# Shaping a minibinder against a ParE-like toxin

The target, a bacterial ParE-like toxin domain protein from a type II toxin-antitoxin system: MTKITNILQTPTFKKAVKKLHKNQKTDLDNAIRALMEDPHLGEQKKGDLFFLRVHKFKMVKQLTLLGYSYEDGTVTLELIALGSHENFYRDMKKIY

The starting minibinder, 87 residues long: EIIREIVVEPPGGIIVHLAQYPLDSAPPPSRSPHPVEDLTGEPRFVERIAFRARGYAYSIFAHWPATPEPERAAEAIIRRLIREARR

Structure prediction before any mutation:
């Protein structure tokens, strides 16, 4: 079982989480726990975003994308972005 | 398929990792230093540097506390690792 040594979060991710209601945060917590157990769970993207993995999950019955990166050498998980499909990729463009 | 890797973790919360790959690999691309926070809310920066040298591809992944001294130390380590890879 992989043990994550470092967890980091971007300002974009932190801002998105701050707007969530309690039941949404519960679903998010479960999704993050799944990533802590298997950091390769999300789909690795290609091109300009190939550092990025995207995990899809339901947050109060709405399909939600959790963007993150995982660095094996330092056992580090970086939580980058959270949102619906269109909002998620719009937010990713702001970061890059 | 990392060929070789080095982790440098000096005092002060600085972590720098270098990975060496075959030349035809596509390691993670460079990304300028950007702000993040750890789980306790303490501010940090993260940087990634991709480069090629002497028939290999390399990726450096580093993060450090968002204060001047750790940043200077992290930069010095990064520059040294790049110099050594190019030697």
């Amino acid at each position: 079982m992989t043990k994550i040594t470092n967890i980091l979060q971007t300002p974009t991710f932190k801002k998105a989480v701050k707007k969530l209601h309690k039941n949404q945060k519960t679903d998010l917590d479960n999704a993050i726990r799944a990533l802590m157990e298997d950091p390769h769970l999300g789909e690795q993207k290609k091109g300009d975003l190939f550092f990025l993995r995207v995990h899809k999950f339901k947050m109060v019955k709405q399909l939600t994308l959790l963007g993150y990166s995982y660095e094996d050498g330092t056992v580090t998980l970086e939580l980058i972005a959270l949102g619906s499909h269109e909002n998620f990729y719009r937010d990713m463009k702001k970061i890059y | 398929e990392i060929i070789r890797e080095i982790v440098v973790e000096p005092p002060g919360g600085i972590i720098v990792h270098l990975a060496q790959y075959p030349l035809d690999s596509a390691p993670p691309p460079s990304r300028s230093p950007h702000p993040v926070e750890d789980l306790t809310g303490e501010p940090r920066f993260v940087e990634r540097i991709a480069f090629r040298a002497r028939g290999y591809a390399y990726s450096i992944f580093a993060h450090w506390p968002a204060t001047p001294e750790p940043e200077r130390a992290a930069e010095a380590i990064i520059r040294r690792l790049i110099r050594e890879a190019r030697r």

The site includes the target's strand from Asn6 to Gln9, its helical Lys14, its loop residues Phe50 and Phe51, and its hairpin from Ser69 to Glu78. The binder's third strand pairs with target Gln9 through the backbone of Glu37, while neighboring strands meet the hairpin.

All structures and binding effects here are computed, and however plausible, none has been measured. Each mutant is made from the best design so far and compared with it. Residues belong to the binder unless marked as the target's.

## The paired strand and the periphery

What happens with leucine in place of Glu5, lysine in place of Glu37 and glycine in place of Arg48?

Prediction: The modelled interaction gets weaker, and the mutant cannot be placed reliably on the target. Glu37 originally forms a salt bridge with target Lys14, and Arg48 another with target Glu71, while Glu5 only grazes target Gly73. Reversing one bridging charge and deleting the other probably hurts, though their effects cannot be separated.

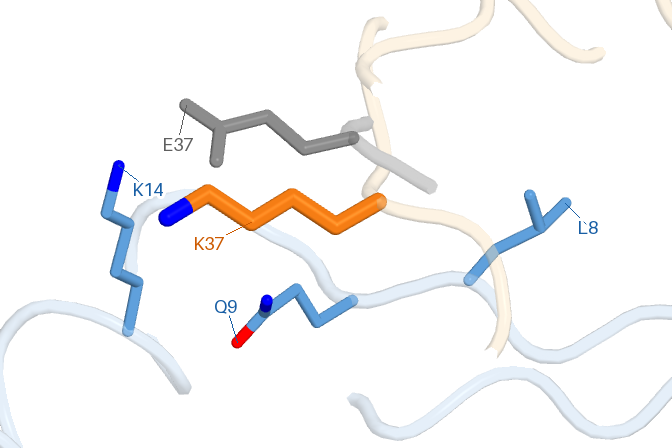
Lysine in place of Glu37, overlaid on the earlier pose near target Leu8, Gln9 and Lys14, with the old side chain gray, the new one orange and target residues blue. These views use one predicted model apiece and draw its polar contacts as dashes; the text goes by what most predictions agree on, which may be fewer bonds.

How does the design fare with valine in place of Ile2?

Prediction: There is a large predicted gain, and Val2 is carried forward. Neither side chain makes lasting target contact from this loop. Elsewhere, Val7 settles against target Gly73 and His17 trades its hydrogen bond to target Glu71 for packing, but these changes do not readily explain the gain.

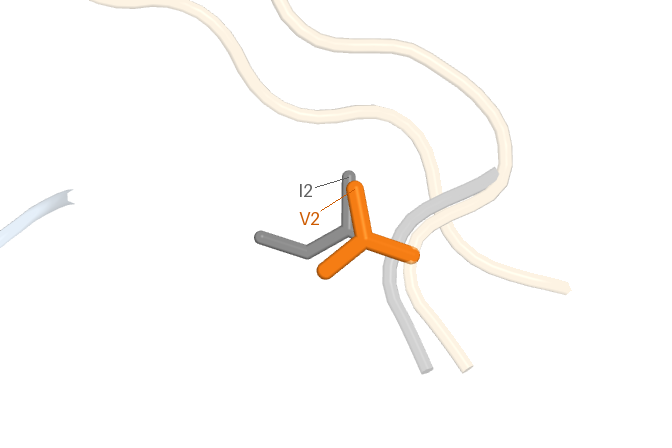
Valine in place of Ile2, with the old binder overlaid on the new pose and no target residue near enough to draw.

## The face of the binder's sheet

What follows from arginine in place of His17, arginine in place of Val36 and asparagine in place of His63?

Prediction: The combination is computed to be strongly unfavorable. Arg17 and Arg36 form salt bridges with target Glu71 and Glu78, respectively, and Asn63 hydrogen-bonds to target Asn6 instead of target Thr76. However, position 36 leaves target Leu8 and Gln9, and His34 loses its hydrogen bond to target Glu78. The new charge pairs may not repay what they displace.

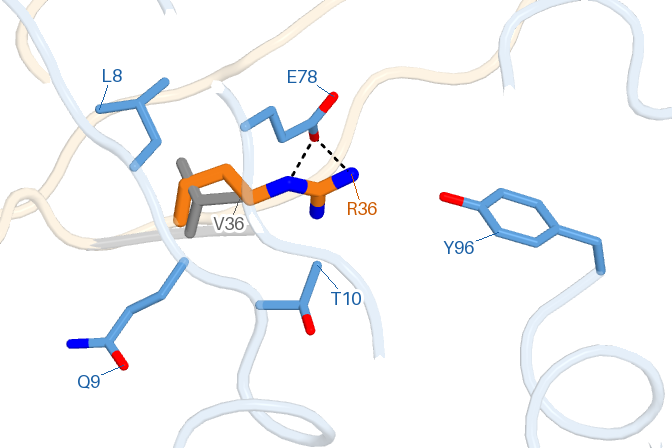
Arginine in place of Val36, with target Leu8, Gln9, Thr10, Glu78 and Tyr96.

What is the effect of arginine in place of Tyr21, on the second strand?

Prediction: This mutant is far inferior by the score. Tyr21 has no steady partner, whereas arginine forms a salt bridge with target Glu71. Meanwhile Ile15, His34 and Val46 lose packing against the target, suggesting that the bridge comes at the expense of the wider fit.

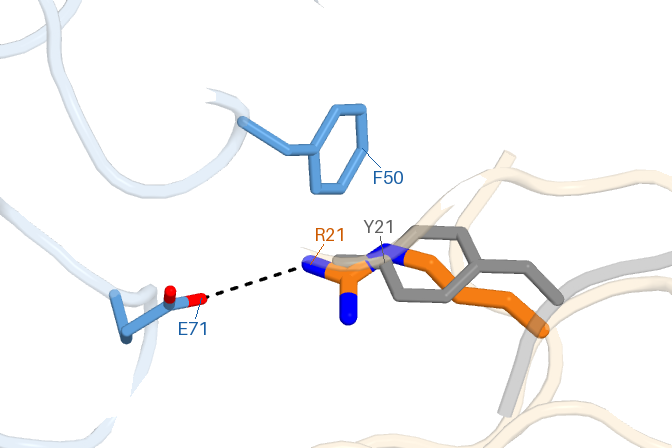
Arginine in place of Tyr21, near target Phe50 and Glu71.

Does valine in place of Ile14, just before that strand, make a difference?

Prediction: It brings a large predicted loss. Neither residue holds a target contact, but neighboring Ile15 leaves target Thr74 and His17 leaves target Glu71, while Pro29 and Arg31 gain contacts. The missing methyl group might alter the binder's internal packing, although the contacts leave the cause open.

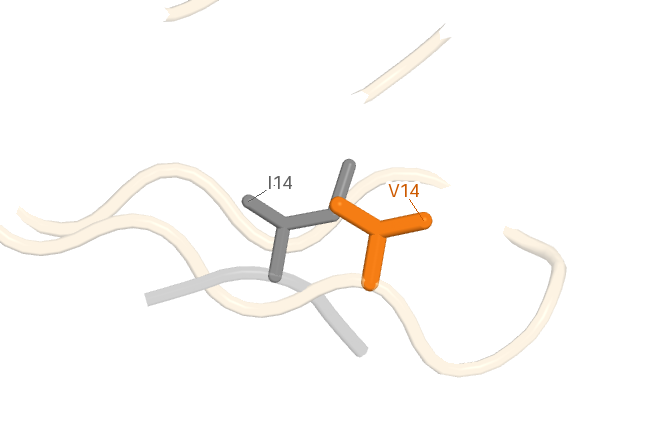
Valine in place of Ile14, with no target residue within drawing range.

What about serine in place of Val7, glutamine in place of His17 and glutamine in place of Val36?

Prediction: The modelled interaction gets much weaker. The binder shifts, and Ser7 loses valine's contact with target Gly73. Gln17 hydrogen-bonds to the backbone of target Gly73 and Val75. Gln36 bonds to the backbone of target Thr10 but retains packing only against target Leu8. Polar groups are costly to strip of water, so these bonds may be poor compensation for the valines.

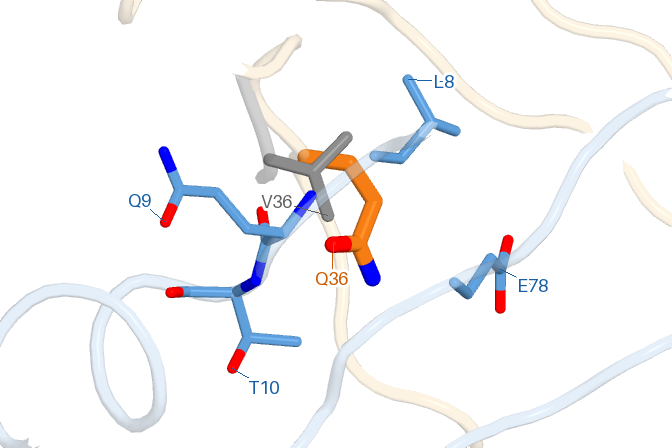
Glutamine in place of Val36, beside target Leu8, Gln9, Thr10 and Glu78.

On the fifth strand, what comes of threonine in place of Ser59, valine in place of Phe61 and asparagine in place of His63?

Prediction: The set is computed to be strongly favorable, and all three join Val2 in the best design so far. Thr59 reaches target Phe51, where serine had no steady contact. Val61 also meets target Phe51, keeping target Glu71 but giving up target Thr74 and Thr76. Asn63 retains histidine's hydrogen bond to target Thr76 and adds one to target Asn6.

Threonine and valine suit strands, and less bulk at positions 61 and 63 may help the surfaces fit. No single substitution can take the credit, and Asn63 also appears in an earlier unfavorable mutant.

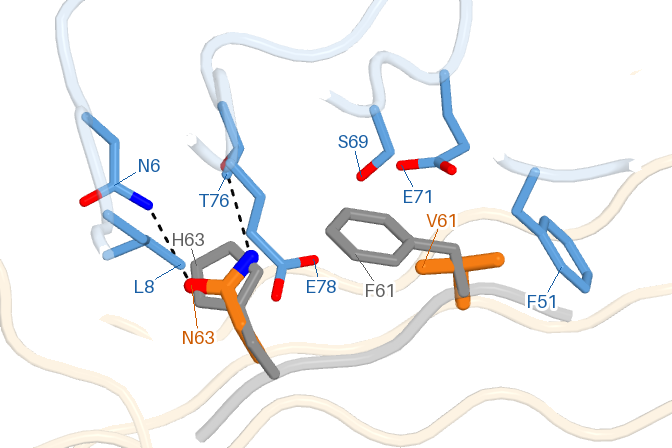
Asparagine in place of His63 and valine in place of Phe61, among target Asn6, Leu8, Phe51, Glu71 and Thr76.

## Around the target's hairpin

How does a mutant fare with proline in place of Val7, leucine in place of His17 and isoleucine in place of Val46?

Prediction: By the score, it is far inferior. Valine at position 7 rests against target Gly73 and Thr74, whereas proline only brushes the glycine. Leu17 cannot reproduce histidine's hydrogen bond to the backbone of target Asp72, and Ile46 simply preserves contact with target Glu78. Proline may also disturb the first strand, since it lacks a backbone hydrogen-bond donor.

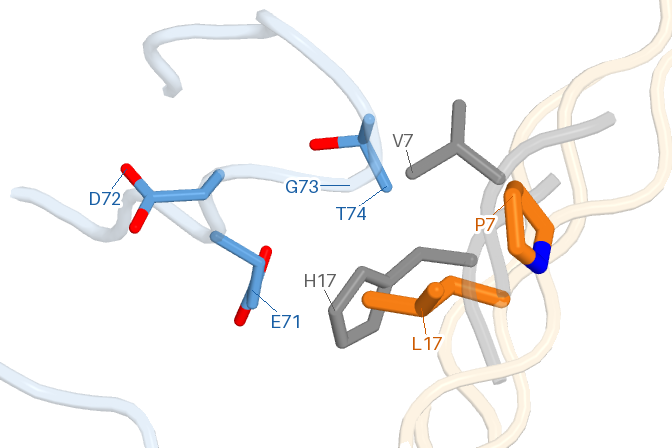
Leucine in place of His17 and proline in place of Val7, beside target Glu71 through Thr74.

What does asparagine in place of Ala19 do on the second strand?

Prediction: The predicted loss is large. Alanine has no lasting contact, while asparagine hydrogen-bonds to the backbone of target Asp72. The binder moves, separating Val7 from target Thr74 and His17 from target Glu71. A small side chain here may allow better seating.

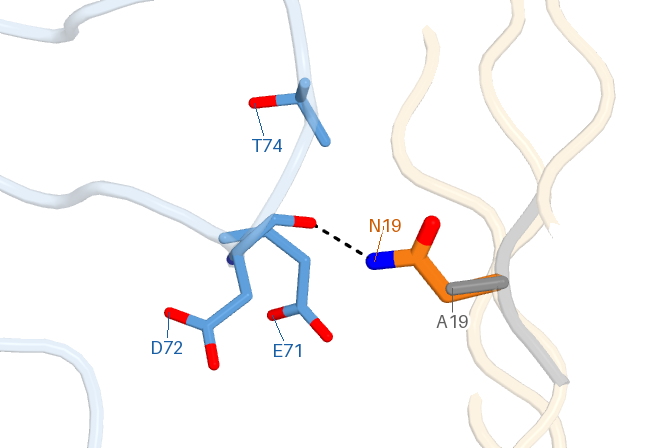
Asparagine in place of Ala19 near target Glu71, Asp72 and Thr74, with the old binder overlaid on the new pose.

What happens with arginine in place of His17 alone?

Prediction: This substitution is computed to be highly unfavorable. Arginine bonds to the backbone of target Asp72 and Gly73 but gives up histidine's packing against target Glu71. Val7 and Tyr21 also lose packing, although Arg48 gains a salt bridge. Arginine may be too long for this spot, despite the acidic residues nearby.

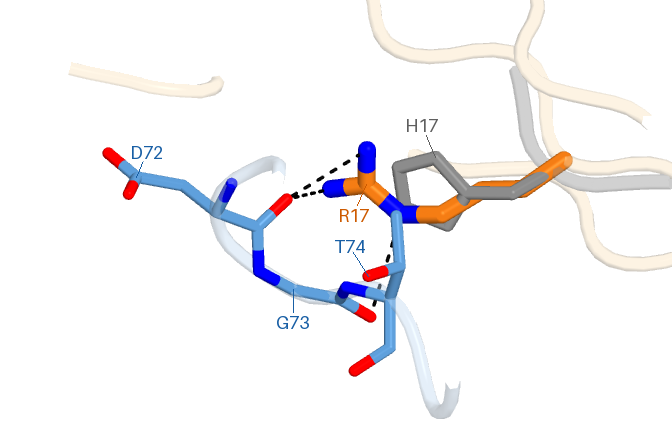
Arginine in place of His17 near target Asp72, Gly73 and Thr74, with the old binder overlaid on the new pose.

What results from tyrosine in place of Val7, serine in place of Val36 and histidine in place of Arg48?

Prediction: The modelled interaction becomes far weaker. Tyr7 keeps valine's partners, while Ser36 exchanges packing along target Leu8 to Thr10 for hydrogen bonds. His48 still touches target Phe51 but lacks arginine's hydrogen bond to target Ser69 and salt bridge with target Glu78. Lost nonpolar cover and lost charge pairing could both contribute.

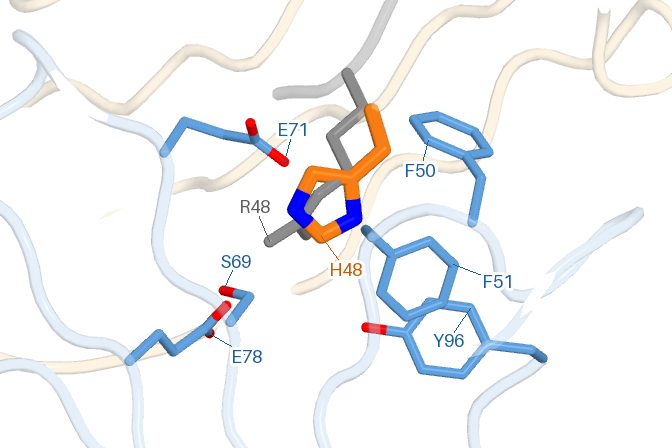
Histidine in place of Arg48, with target residues including Phe51, Ser69, Glu71 and Glu78.

How does glutamine in place of Val7 compare?

Prediction: It is inferior by the score. Glutamine keeps contact with target Thr74 and adds a hydrogen bond there, but no longer lies against target Gly73. Compact, strand-favoring valine seems to suit this position better.

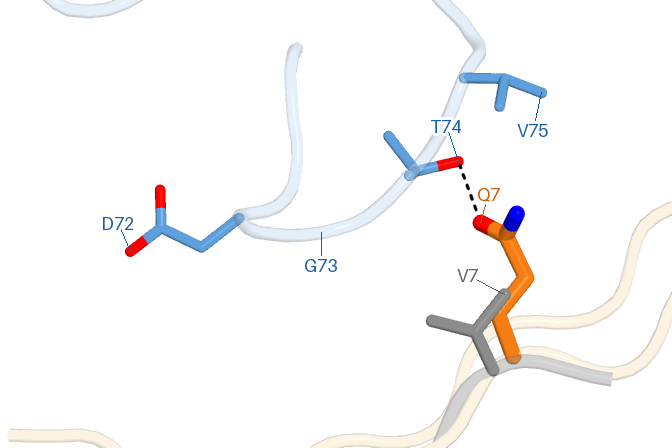
Glutamine in place of Val7, alongside target Asp72 through Val75.

And what about asparagine in place of His17?

Prediction: The modelled interaction gets stronger, and Asn17 is kept. Asparagine stays against target Thr74, but its hydrogen bonds go to the backbone of target Gly73 and Val75 instead of target Asp72. The binder shifts, bringing Val2 and Ala19 onto the hairpin's turn.

A short amide may let the turn approach more closely than arginine does. Glutamine makes the same bonds in an unfavorable triple mutant, so the bonds alone guarantee nothing.

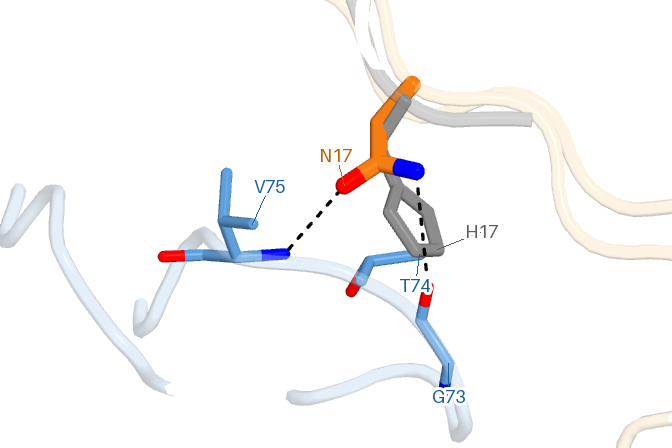
Asparagine in place of His17 near target Gly73, Thr74 and Val75, with the old binder overlaid on the new pose.

## The first strand and flanking loops

What is the outcome of isoleucine in place of Val2, serine in place of Glu5 and alanine in place of Leu39?

Prediction: Computed binding is about the same, and the substitutions are not kept. Ile2 retains target Gly73 but loses target Asp72. Position 5 moves its hydrogen bond from target Thr2 to the backbone of target Gly73, and Ala39 only skims target Ile7, which leucine packs against. The effects could be individually small or could cancel.

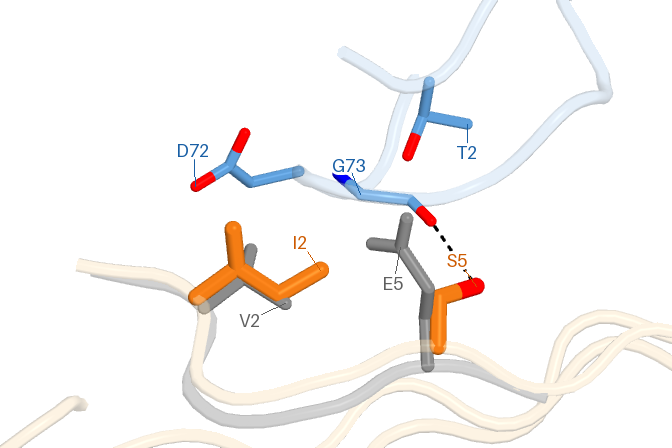
Isoleucine in place of Val2 and serine in place of Glu5, near target Thr2, Asp72 and Gly73.

What comes of arginine in place of Glu5, lysine in place of Pro28 and alanine in place of Ser30?

Prediction: Together they give a large predicted loss. Arg5 leaves target Thr2 for target Asp72, Lys28 loses proline's packing against target Phe50 and Glu71, and Ala30 drops a marginal contact. The pose changes, detaching Val2 and breaking the bond from Asn17 to target Val75. Losing a rigid proline beside an aromatic ring is one plausible cause.

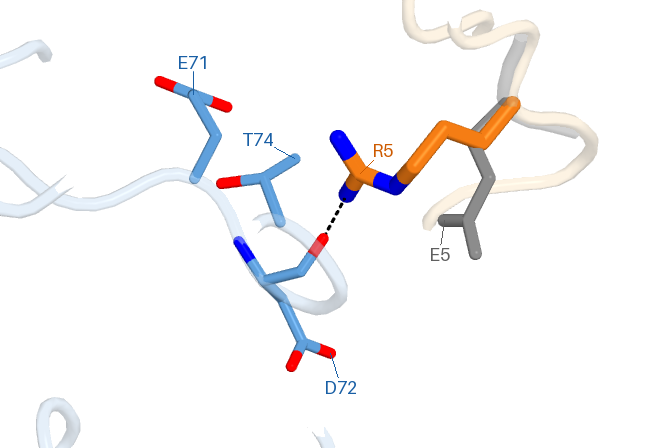
Arginine in place of Glu5 near target Glu71, Asp72 and Thr74, with the old binder overlaid on the new pose.

How does the design respond to phenylalanine in place of Leu39?

Prediction: The change is computed to be unfavorable. The ring keeps leucine's contact with target Ile7 and also reaches target Gln9 and Leu79, but Asp38 loses its backbone hydrogen bond to target Gln9. Extra bulk in this loop may strain the adjacent strand pairing.

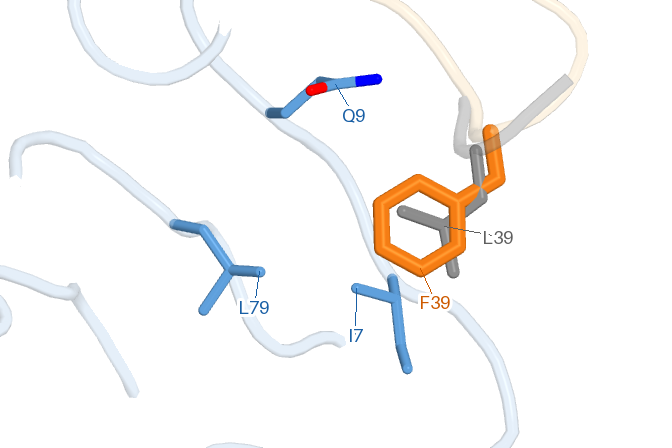
Phenylalanine in place of Leu39, with target Ile7, Gln9 and Leu79.

## The whole interface

The best design overall carries Val2, Asn17, Thr59, Val61 and Asn63. It shows a large predicted gain over the start, and its interface is modelled with confidence.

Its sequence: EVIREIVVEPPGGIIVNLAQYPLDSAPPPSRSPHPVEDLTGEPRFVERIAFRARGYAYTIVANWPATPEPERAAEAIIRRLIREARR

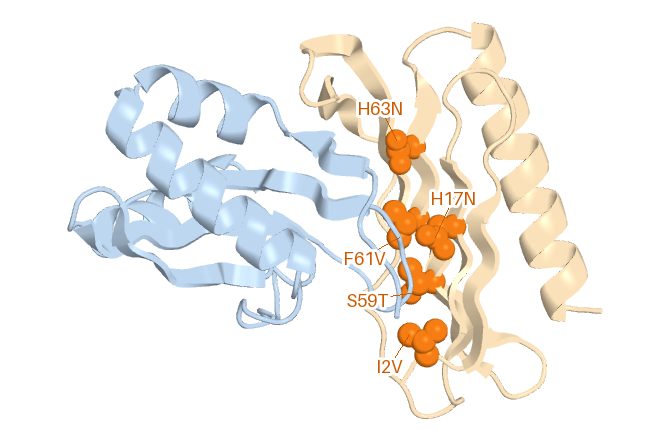
The whole complex, with the target pale blue, the binder pale orange and side chains that differ from the start as orange spheres.

Along the target's Asn6 to Gln9 strand, the predictions favor backbone pairing flanked by moderately sized nonpolar residues, Val36 and Leu39. The favored design also pairs Glu37 with target Lys14 and Arg48 with target Glu71 and Glu78, and lays Pro28, Pro29 and Arg31 against target Phe50, though none of these last five binder residues is tested alone.

At the hairpin, the predictions favor compact side chains: asparagine at 17 to bond with the target's backbone, alanine at 19, and valine at 2 and 7. Thr59, Val61 and Asn63 are favored as a group, with the amide linking target Asn6 and Thr76.

The predictions argue against arginine at 17 or 21, an amide at 7 or 19, phenylalanine at 39, and trimming Ile14 even though it makes no steady target contact. They give little reason to add a salt bridge or hydrogen bond without checking what it does to the surrounding fit.